The target is the CheY chemotaxis protein, or a CheY-like receiver domain, from Alphaproteobacteria.

Target sequence: MTKSALKGRRILVVEDEYMLADELRTQLSDAGAVVLGPVPSVEQAIALIRQLDKIDWAILDINLGGEFAYPVADLLMDRNTPFVFSTGYVDAALPPRFADIPRCEKPINVDAVAQALG

Starting nanobody, numbered sequentially along the chain: QWQLVESGGGLVQAGGSLRLSCTASGFSISDYNMGWYRQTAGNEREWVALIWTDGKTDYADSVKGRFTISRDNAKNTVYLQMNSLKPEDTAVYYCTARRLESLLRLVQYWGQGTPVTVSS

Folding the sequences together gives this model.
């Protein structure tokens, strides 16, 4: 079914809220994904991306503790890595260059991720 | 094979103009959002301009009013007209073609870049 689509996939998680990040990591790992991170900040995300040779997909929180994740998004686009923005209660306007990047409402559902990847 | 080839870069004095071209082969740009990025040494690429498949345009604040992006789908070419150039516009300019094929599949091509130097 759709969960097999996550097996072996290397998925970066950028999320500053510890409990949300840990829950998503656990669900993705249980579905067979290799979770990269989670990392809670722009600086840590960029550092991790530069260390990695392969990222299949990323889930990127728009607001990382009051800092927008757009530099991380730009780096992912530079590396041709597909990603989605994760949105919370506060609606943030995206810069126009990201207008066609999908947004997913928090909390992210692992079954929806598996279906989107499959 | 897919290819984007930029041209038109060079050395120009501040206040001058350059027109960059980017010609695609191996695919039709009509299906792609086309854009320009630029990069200085030691920095990440910086977005400059984007032209959508429907012809709408968007610009970074630093170039708005000075740069114009356009596309000619029949020639498979995108252009960046750069006017009123400043020394801070000095960079390698990259053309890109982007299409989101599905929620999680991004098709994006990059050119090899064309250097632009703006002298004071």
């Amino acid at each position: 079914m759709t969960k097999s689509a996550l097996k072996g996939r290397r998925i970066l998680v950028v999320e500053d809220e510890y409990m949300l990040a840990d829950e998503l990591r656990t669900q993705l790992s249980d579905a067979g994904a290799v979770v990269l991170g989670p990392v809670p900040s722009v600086e840590q995300a960029i550092a991790l991306i530069r260390q990695l040779d392969k990222i299949d997909w990323a889930i990127l929180d728009i607001n990382l503790g009051g800092e927008f994740a757009y530099p991380v998004a730009d780096l992912l686009m530079d590396r041709n890595t597909p990603f989605v923005f994760s949105t919370g209660y506060v609606d943030a306007a995206l810069p126009p260059r990201f207008a066609d990047i999908p947004r997913c409402e928090k909390p992210i559902n692992v079954d929806a991720v598996a279906q989107a990847l499959g | 094979q897919w290819q984007l080839v930029e041209s038109g870069g060079g050395l120009v004095q501040a206040g001058g103009s350059l027109r960059l071209s980017c010609t695609a082969s191996g695919f039709s740009i009509s299906d792609y959002n086309m854009g320009w990025y630029r990069q200085t040494a030691g920095n990440e690429r910086e977005w400059v301009a984007l032209i959508w498949t429907d012809g709408k345009t968007d610009y970074a604040d630093s170039v708005k009013g000075r740069f114009t992006i356009s596309r000619d789908n029949a020639k498979n070419t995108v252009y960046l007209q750069m006017n009123s150039l400043k020394p801070e516009d000095t960079a390698v300019y990259y053309c890109t073609a982007r299409r989101l094929e599905s929620l999680l599949r991004l098709v994006q091509y990059w050119g090899q870049g064309t250097p632009v130097t703006v002298s004071s």

All structures and changes in binding described here come from computation, and none has been measured.

## Round 1: positions 98, 104 and 106

R98Y/L104V/L106V is predicted to bind more weakly than the starting design, which remains the incumbent. In the binder's CDR3, Arg98 forms a salt bridge with target Asp100, hydrogen-bonds to the Arg97 backbone and rests against Met77. Binder Leu104 lies against target Trp57, Ala116 and Leu117, while Leu106 grazes target Thr81 and Pro82. Tyrosine removes the charge and the valines shorten the hydrophobic reach, but the variant has no reliable pose and no edit can be singled out.

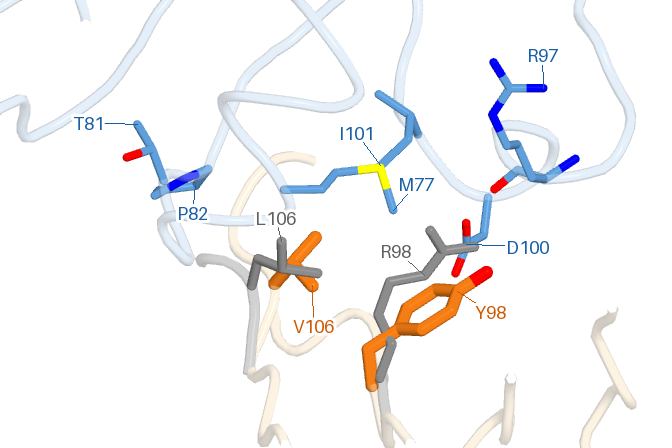
R98Y/L106V overlaid on the incumbent's pose near target Met77, Pro82 and Asp100, with old side chains gray, new ones orange and target residues blue. Here and below, any dashes link polar atoms that lie close in one sampled model; the description keeps to bonds found in a majority of the models.

## Round 2: positions 50, 103 and 104

L50N/L103Y/L104V is disfavored by the calculation. Leu50, in the binder's CDR2, only brushes target Pro96 and Arg97, whereas binder Leu103 sits against target Pro102 and Ala116. Replacing these leucines with more polar residues while shortening Leu104 may weaken hydrophobic packing, though the new contacts cannot be modelled with confidence.

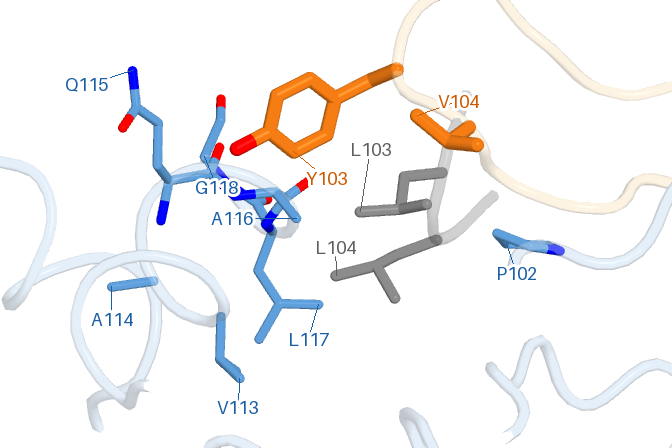
L103Y/L104V overlaid on the incumbent's pose near target Pro102, Ala116 and Leu117.

## Round 3: positions 58, 100 and 103

With D58L/L100F/L103F, the nanobody is predicted to bind more weakly. Its CDR2 residue Asp58 meets target Pro96, and its Leu100 and Leu103 both lean on target Pro102. The phenylalanines might crowd that proline, but the pose is uncertain and D58L could equally be responsible.

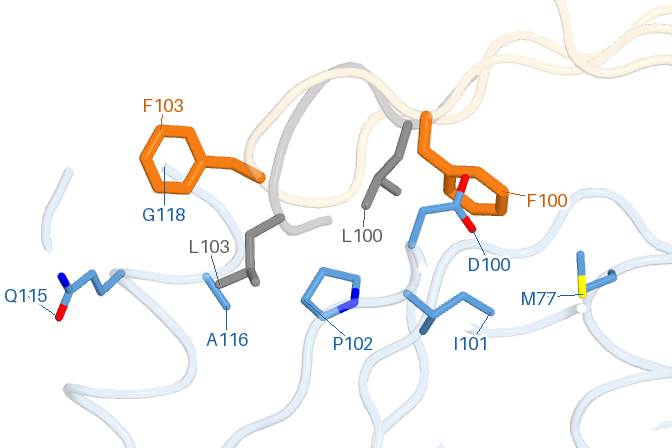
L100F/L103F with target Asp100, Pro102 and Ala116.

## Round 4: positions 33, 104 and 106

N33K/L104H/L106Y is disfavored by the calculation. The edits remove the CDR1 asparagine that hydrogen-bonds to target Asp100, put a polar ring where leucine meets the target's Trp57 patch, and enlarge binder residue 106. Any of these could contribute, and no dependable pose emerges to distinguish them.

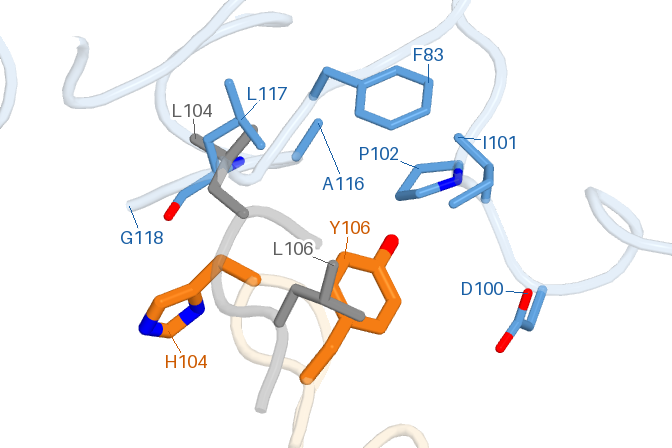
L104H/L106Y with target Phe83, Pro102, Ala116 and Leu117.

## Round 5: position 52

W52K is predicted to bind more weakly than the incumbent. The binder's CDR2 tryptophan covers target Ala99 and Asp100. Lysine could in principle pair with the aspartate, but the variant cannot be placed reliably. In this background, the charge apparently fails to make up for the lost ring surface.

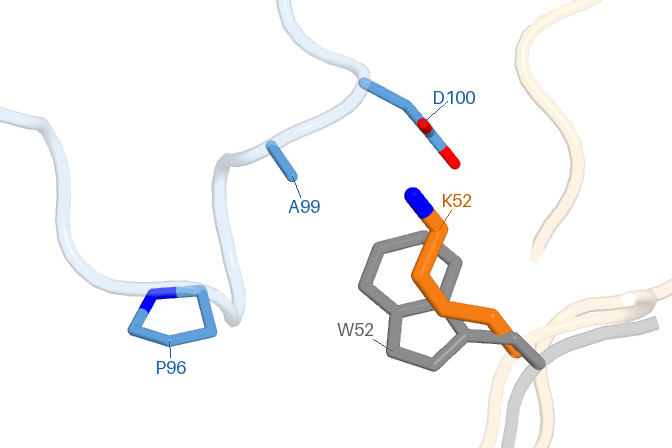
W52K beside target Pro96, Ala99 and Asp100.

## Round 6: position 106

For L106K, the prediction is weaker binding. Binder Leu106 makes only glancing contact with target Thr81 and Pro82, and the variant's pose is unresolved, so the contacts explain little. One possibility is that a charge is poorly tolerated so near the target's nonpolar surface.

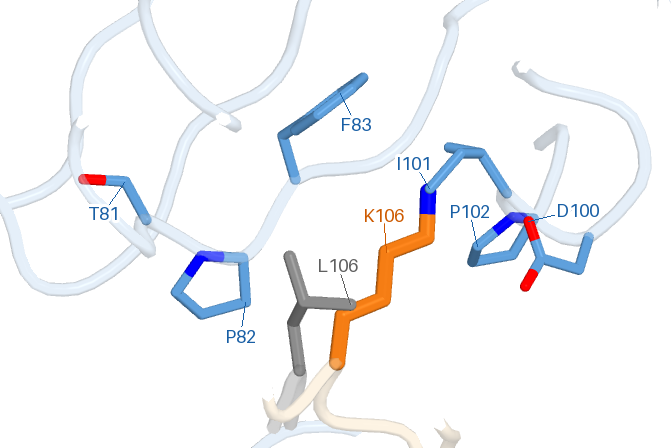
L106K overlaid on the incumbent's pose near target Thr81, Pro82 and Phe83.

## Round 7: position 58

D58M is disfavored by the calculation. Methionine might seem a better partner than aspartate for the ring of target Pro96, yet it yields no trustworthy pose. A flexible hydrophobic side chain at this binder position seems insufficient by itself.

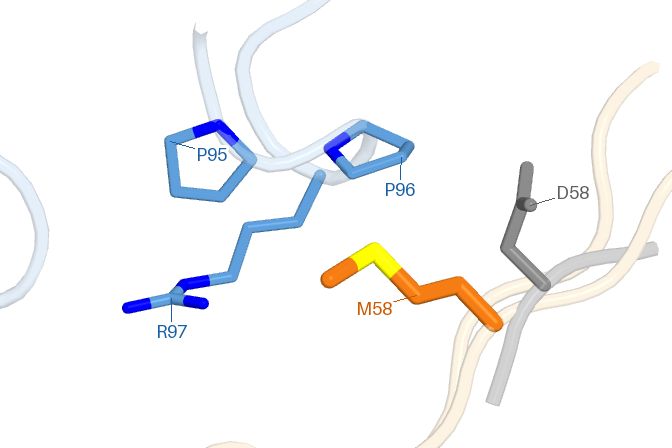
D58M beside target Pro95, Pro96 and Arg97.

## Round 8: position 108

The Q108T variant is predicted to bind more weakly. Binder Gln108, in CDR3, hydrogen-bonds to target Asn80 through its own backbone, which threonine retains, so that contact does not explain the result. A beta-branched residue may alter the loop's shape, though there is no reliable pose to check.

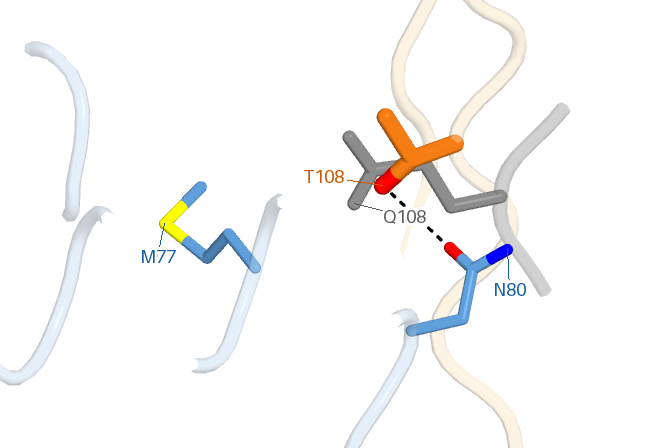
Q108T beside target Met77 and Asn80.

## Round 9: position 52

W52H is disfavored by the calculation. Histidine keeps an aromatic ring but offers less surface to target Ala99 and Asp100, and its placement is uncertain. Together with round 5, this suggests that the starting design relies on tryptophan's bulk here.

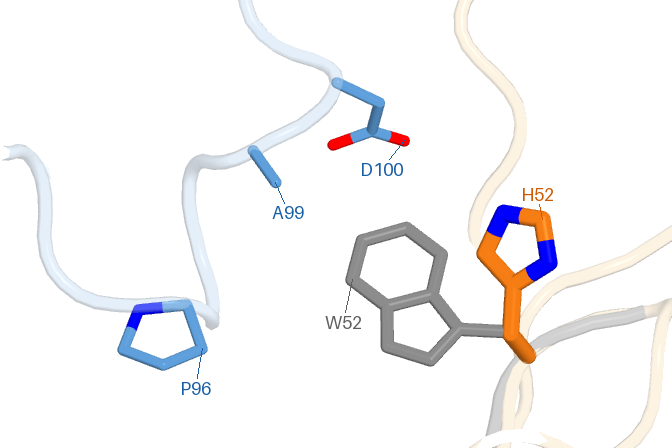
W52H overlaid on the incumbent's pose near target Pro96, Ala99 and Asp100.

## Round 10: position 106

L106A is predicted to bind more weakly, leaving the starting design as the incumbent. Alanine removes most of the side chain that skims target Thr81 and Pro82, and no clear pose results. Binder Leu106 may matter more than its light contact implies, perhaps by supporting CDR3.

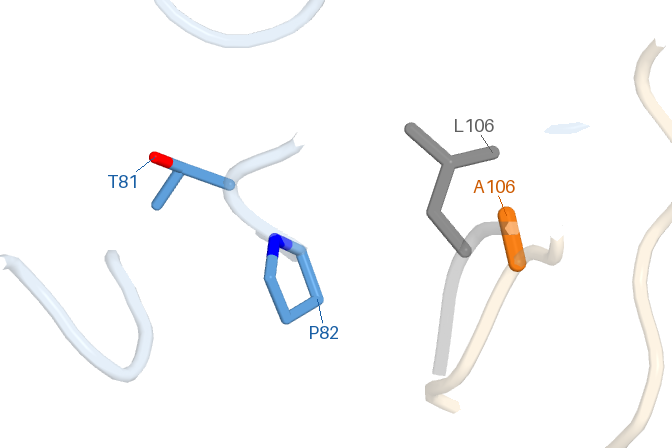
L106A beside target Thr81 and Pro82.

## Round 11: positions 52, 58 and 105

W52K/D58Y/R105L is predicted to bind far more tightly and becomes the incumbent. Binder Tyr58 spans target Pro96 and Ala99, where aspartate reached only the proline. In CDR3, Leu105 settles against target Pro82, which arginine merely grazed. Binder Lys52 keeps only a faint contact with target Ala99 and Asp100.

Elsewhere, binder Arg45 gains a hydrogen bond to the target's Asp78 backbone, Trp47 meets target Pro96, and Ser102 meets target Ala116. Packing is lost between binder Leu104 and target Leu117, and between binder Trp110 and target Asp78.

Since W52K alone is disfavored, the gain plausibly comes from better coverage of the target's prolines, with tyrosine taking over tryptophan's contact with Ala99. Neither D58Y nor R105L is tested alone, so the credit belongs to the combination.

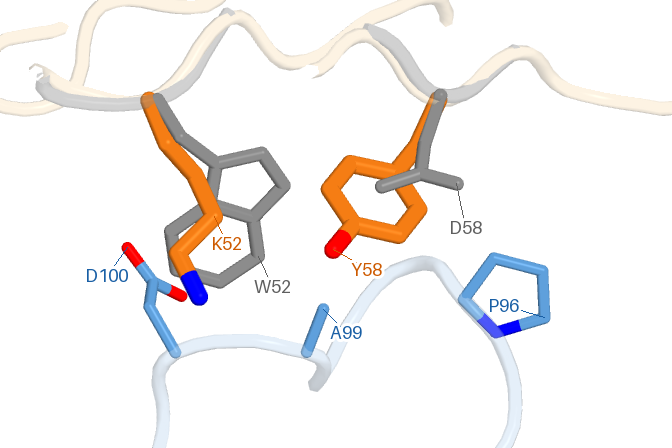
W52K/D58Y near target Pro96, Ala99 and Asp100, with the previous binder overlaid on the new pose.

## Round 12: positions 50, 102 and 106

L50M/S102L/L106Y is strongly disfavored by the calculation and is not kept. Binder Met50 engages target Ala99 and Asp100 more fully than leucine did. Binder Leu102 still touches target Ala116 but lacks serine's hydrogen bond to its backbone. Binder Tyr106 keeps target Ile101, trades Asp100 and Pro102 for Pro82 and Phe83, and hydrogen-bonds to the Thr81 backbone. Binder Leu104 also loses target Cys104. The losses may outweigh the new contacts, but the edits cannot be separated.

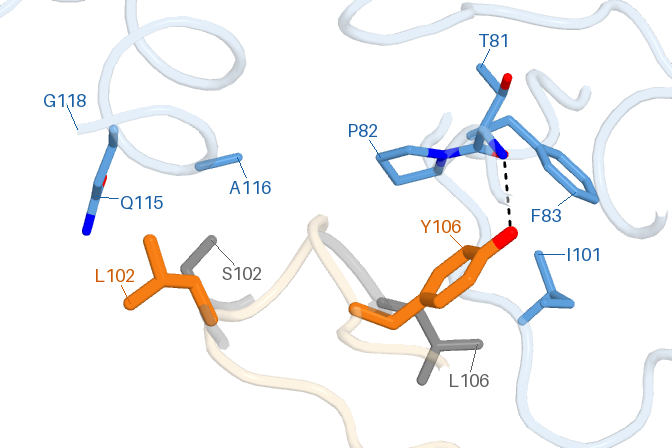
S102L/L106Y with target Thr81, Pro82, Phe83, Ile101 and Ala116.

## Round 13: position 33

N33R is predicted to bind far more weakly. In the incumbent, Asn33 both touches and hydrogen-bonds to target Asp100. Arginine offers a complementary charge but gives no credible pose, perhaps because it is too long for a site that suits a short amide.

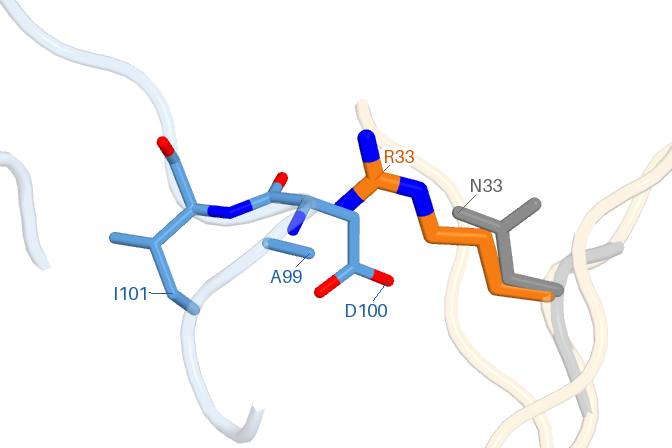
N33R overlaid on the incumbent's pose near target Ala99, Asp100 and Ile101.

## Round 14: position 106

L106E is heavily disfavored by the calculation. The incumbent's Leu106 nestles against target Asp100, Ile101 and Pro102. The variant cannot be positioned with confidence, but glutamate would probably bring a negative charge into nonpolar surroundings beside another acid.

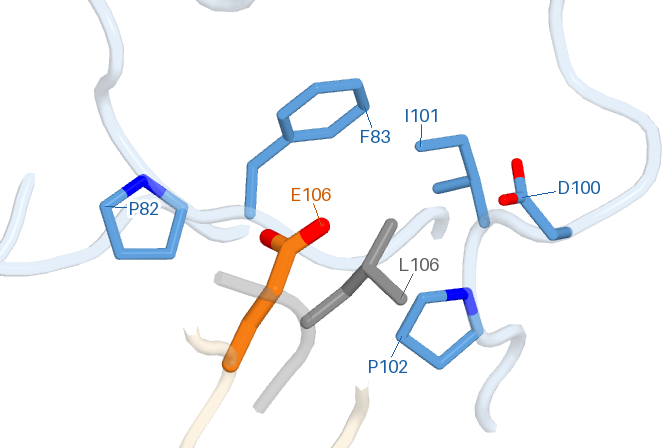
L106E overlaid on the incumbent's pose near target Asp100, Ile101 and Pro102.

## Round 15: position 98

With R98K, binding is predicted to be much weaker. Binder Arg98 forms a salt bridge with target Asp100 and lies along Met77. Lysine preserves the charge yet gives no settled pose, suggesting that the reach and flat hydrogen-bonding geometry of the guanidinium group also matter.

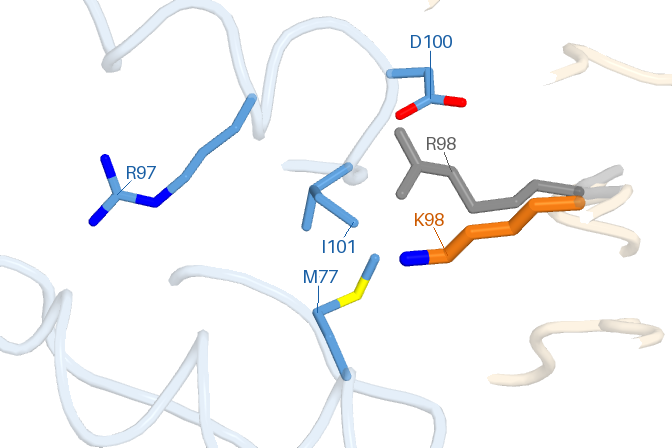
R98K overlaid on the incumbent's pose near target Met77, Arg97 and Asp100.

## Round 16: position 106

L106F is favored by the calculation and is carried into the incumbent. The ring keeps leucine's contacts with target Ile101 and Pro102, leaves Asp100, and reaches Pro82 and Phe83. It appears to fill a nonpolar site that the small or charged replacements suit poorly. Tyrosine reaches similar residues in round 12, where its hydroxyl or the accompanying edits may account for the different outcome.

Binder Arg98 also gains contact with target Ile101, as does Leu105 with target Leu117, and Trp110 hydrogen-bonds to the target's Met77 backbone. A close approach of like charges between binder Glu44 and target Asp78 disappears. In exchange, binder Arg45 loses its hydrogen bond to the Asp78 backbone, and the binder's Gln108 backbone loses its bond to target Asn80.

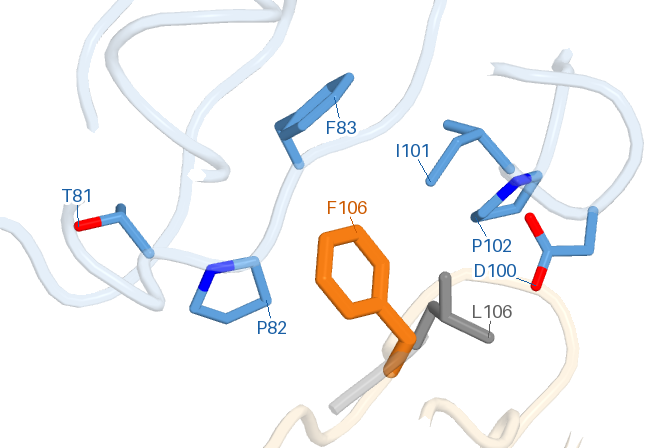
L106F with target Pro82, Phe83, Ile101 and Pro102.

## Round 17: position 108

Q108I is predicted to bind far more weakly, so glutamine stays. The incumbent's Gln108 hydrogen-bonds to target Asn80 and the Met77 backbone, whereas isoleucine only rests against Met77. Binder Arg98 shifts its packing from target Asp100 and Ile101 to Met77 and gains a hydrogen bond to the Arg97 backbone, while binder Leu50 loses target Asp100. Losing the amide's hydrogen bonds is the likeliest cost, though beta branching may contribute, as with threonine.

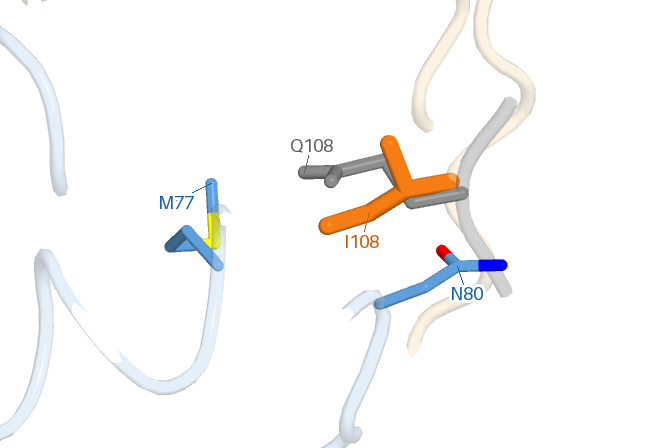
Q108I beside target Met77 and Asn80.

## What the target wants from a binder

The best design overall is that of round 16, carrying W52K/D58Y/R105L/L106F. It is predicted to bind far more tightly than the start, with a confidently modelled interface.

Final sequence: QWQLVESGGGLVQAGGSLRLSCTASGFSISDYNMGWYRQTAGNEREWVALIKTDGKTYYADSVKGRFTISRDNAKNTVYLQMNSLKPEDTAVYYCTARRLESLLLFVQYWGQGTPVTVSS

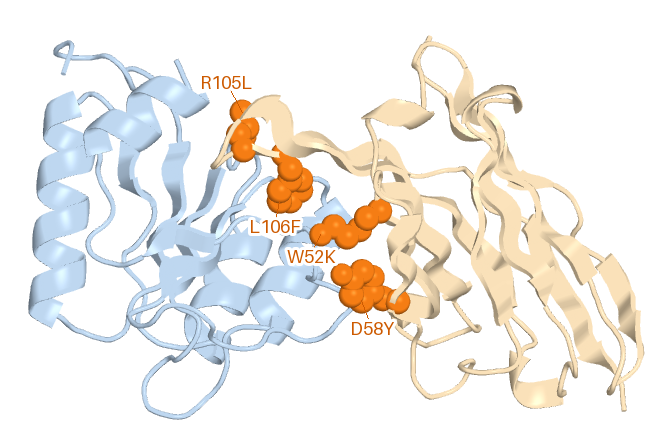
The final complex, with the target pale blue, the binder pale orange and side chains that differ from the start shown as orange spheres.

The predictions favor a hydrophobic CDR3 segment spread across the target's nonpolar surface. Binder Leu104 meets target Trp57, Cys104, Ala112, Val113 and Ala116, and its backbone hydrogen-bonds to Trp57. Binder Leu105 bridges target Pro82 and Leu117, while Leu100 covers target Pro102 and Ser102 sits against target Ala116. At binder position 106, phenylalanine is the preferred residue among those tried, and the only gain traced to a single edit.

Around this segment, the calculation favors polar side chains of particular shapes. Target Asp100 is best served by binder Arg98 and the short Asn33. Target Asn80 and the Met77 backbone take hydrogen bonds from binder Gln108 and framework Trp110, and target Asp78 pairs with framework Arg45.

Over target Pro96, the favored design places the aromatic rings of Trp47 and Tyr58. Binder Tyr58, Lys52 and Leu105 are supported only as a set and are best kept together.

The predictions argue against a charged or very small residue at binder position 106, lysine at 98, arginine at 33, threonine or isoleucine at 108, and lysine or histidine at 52 as a lone edit. Every variant replacing binder Leu103 or Leu104 is also disfavored, though always alongside other edits.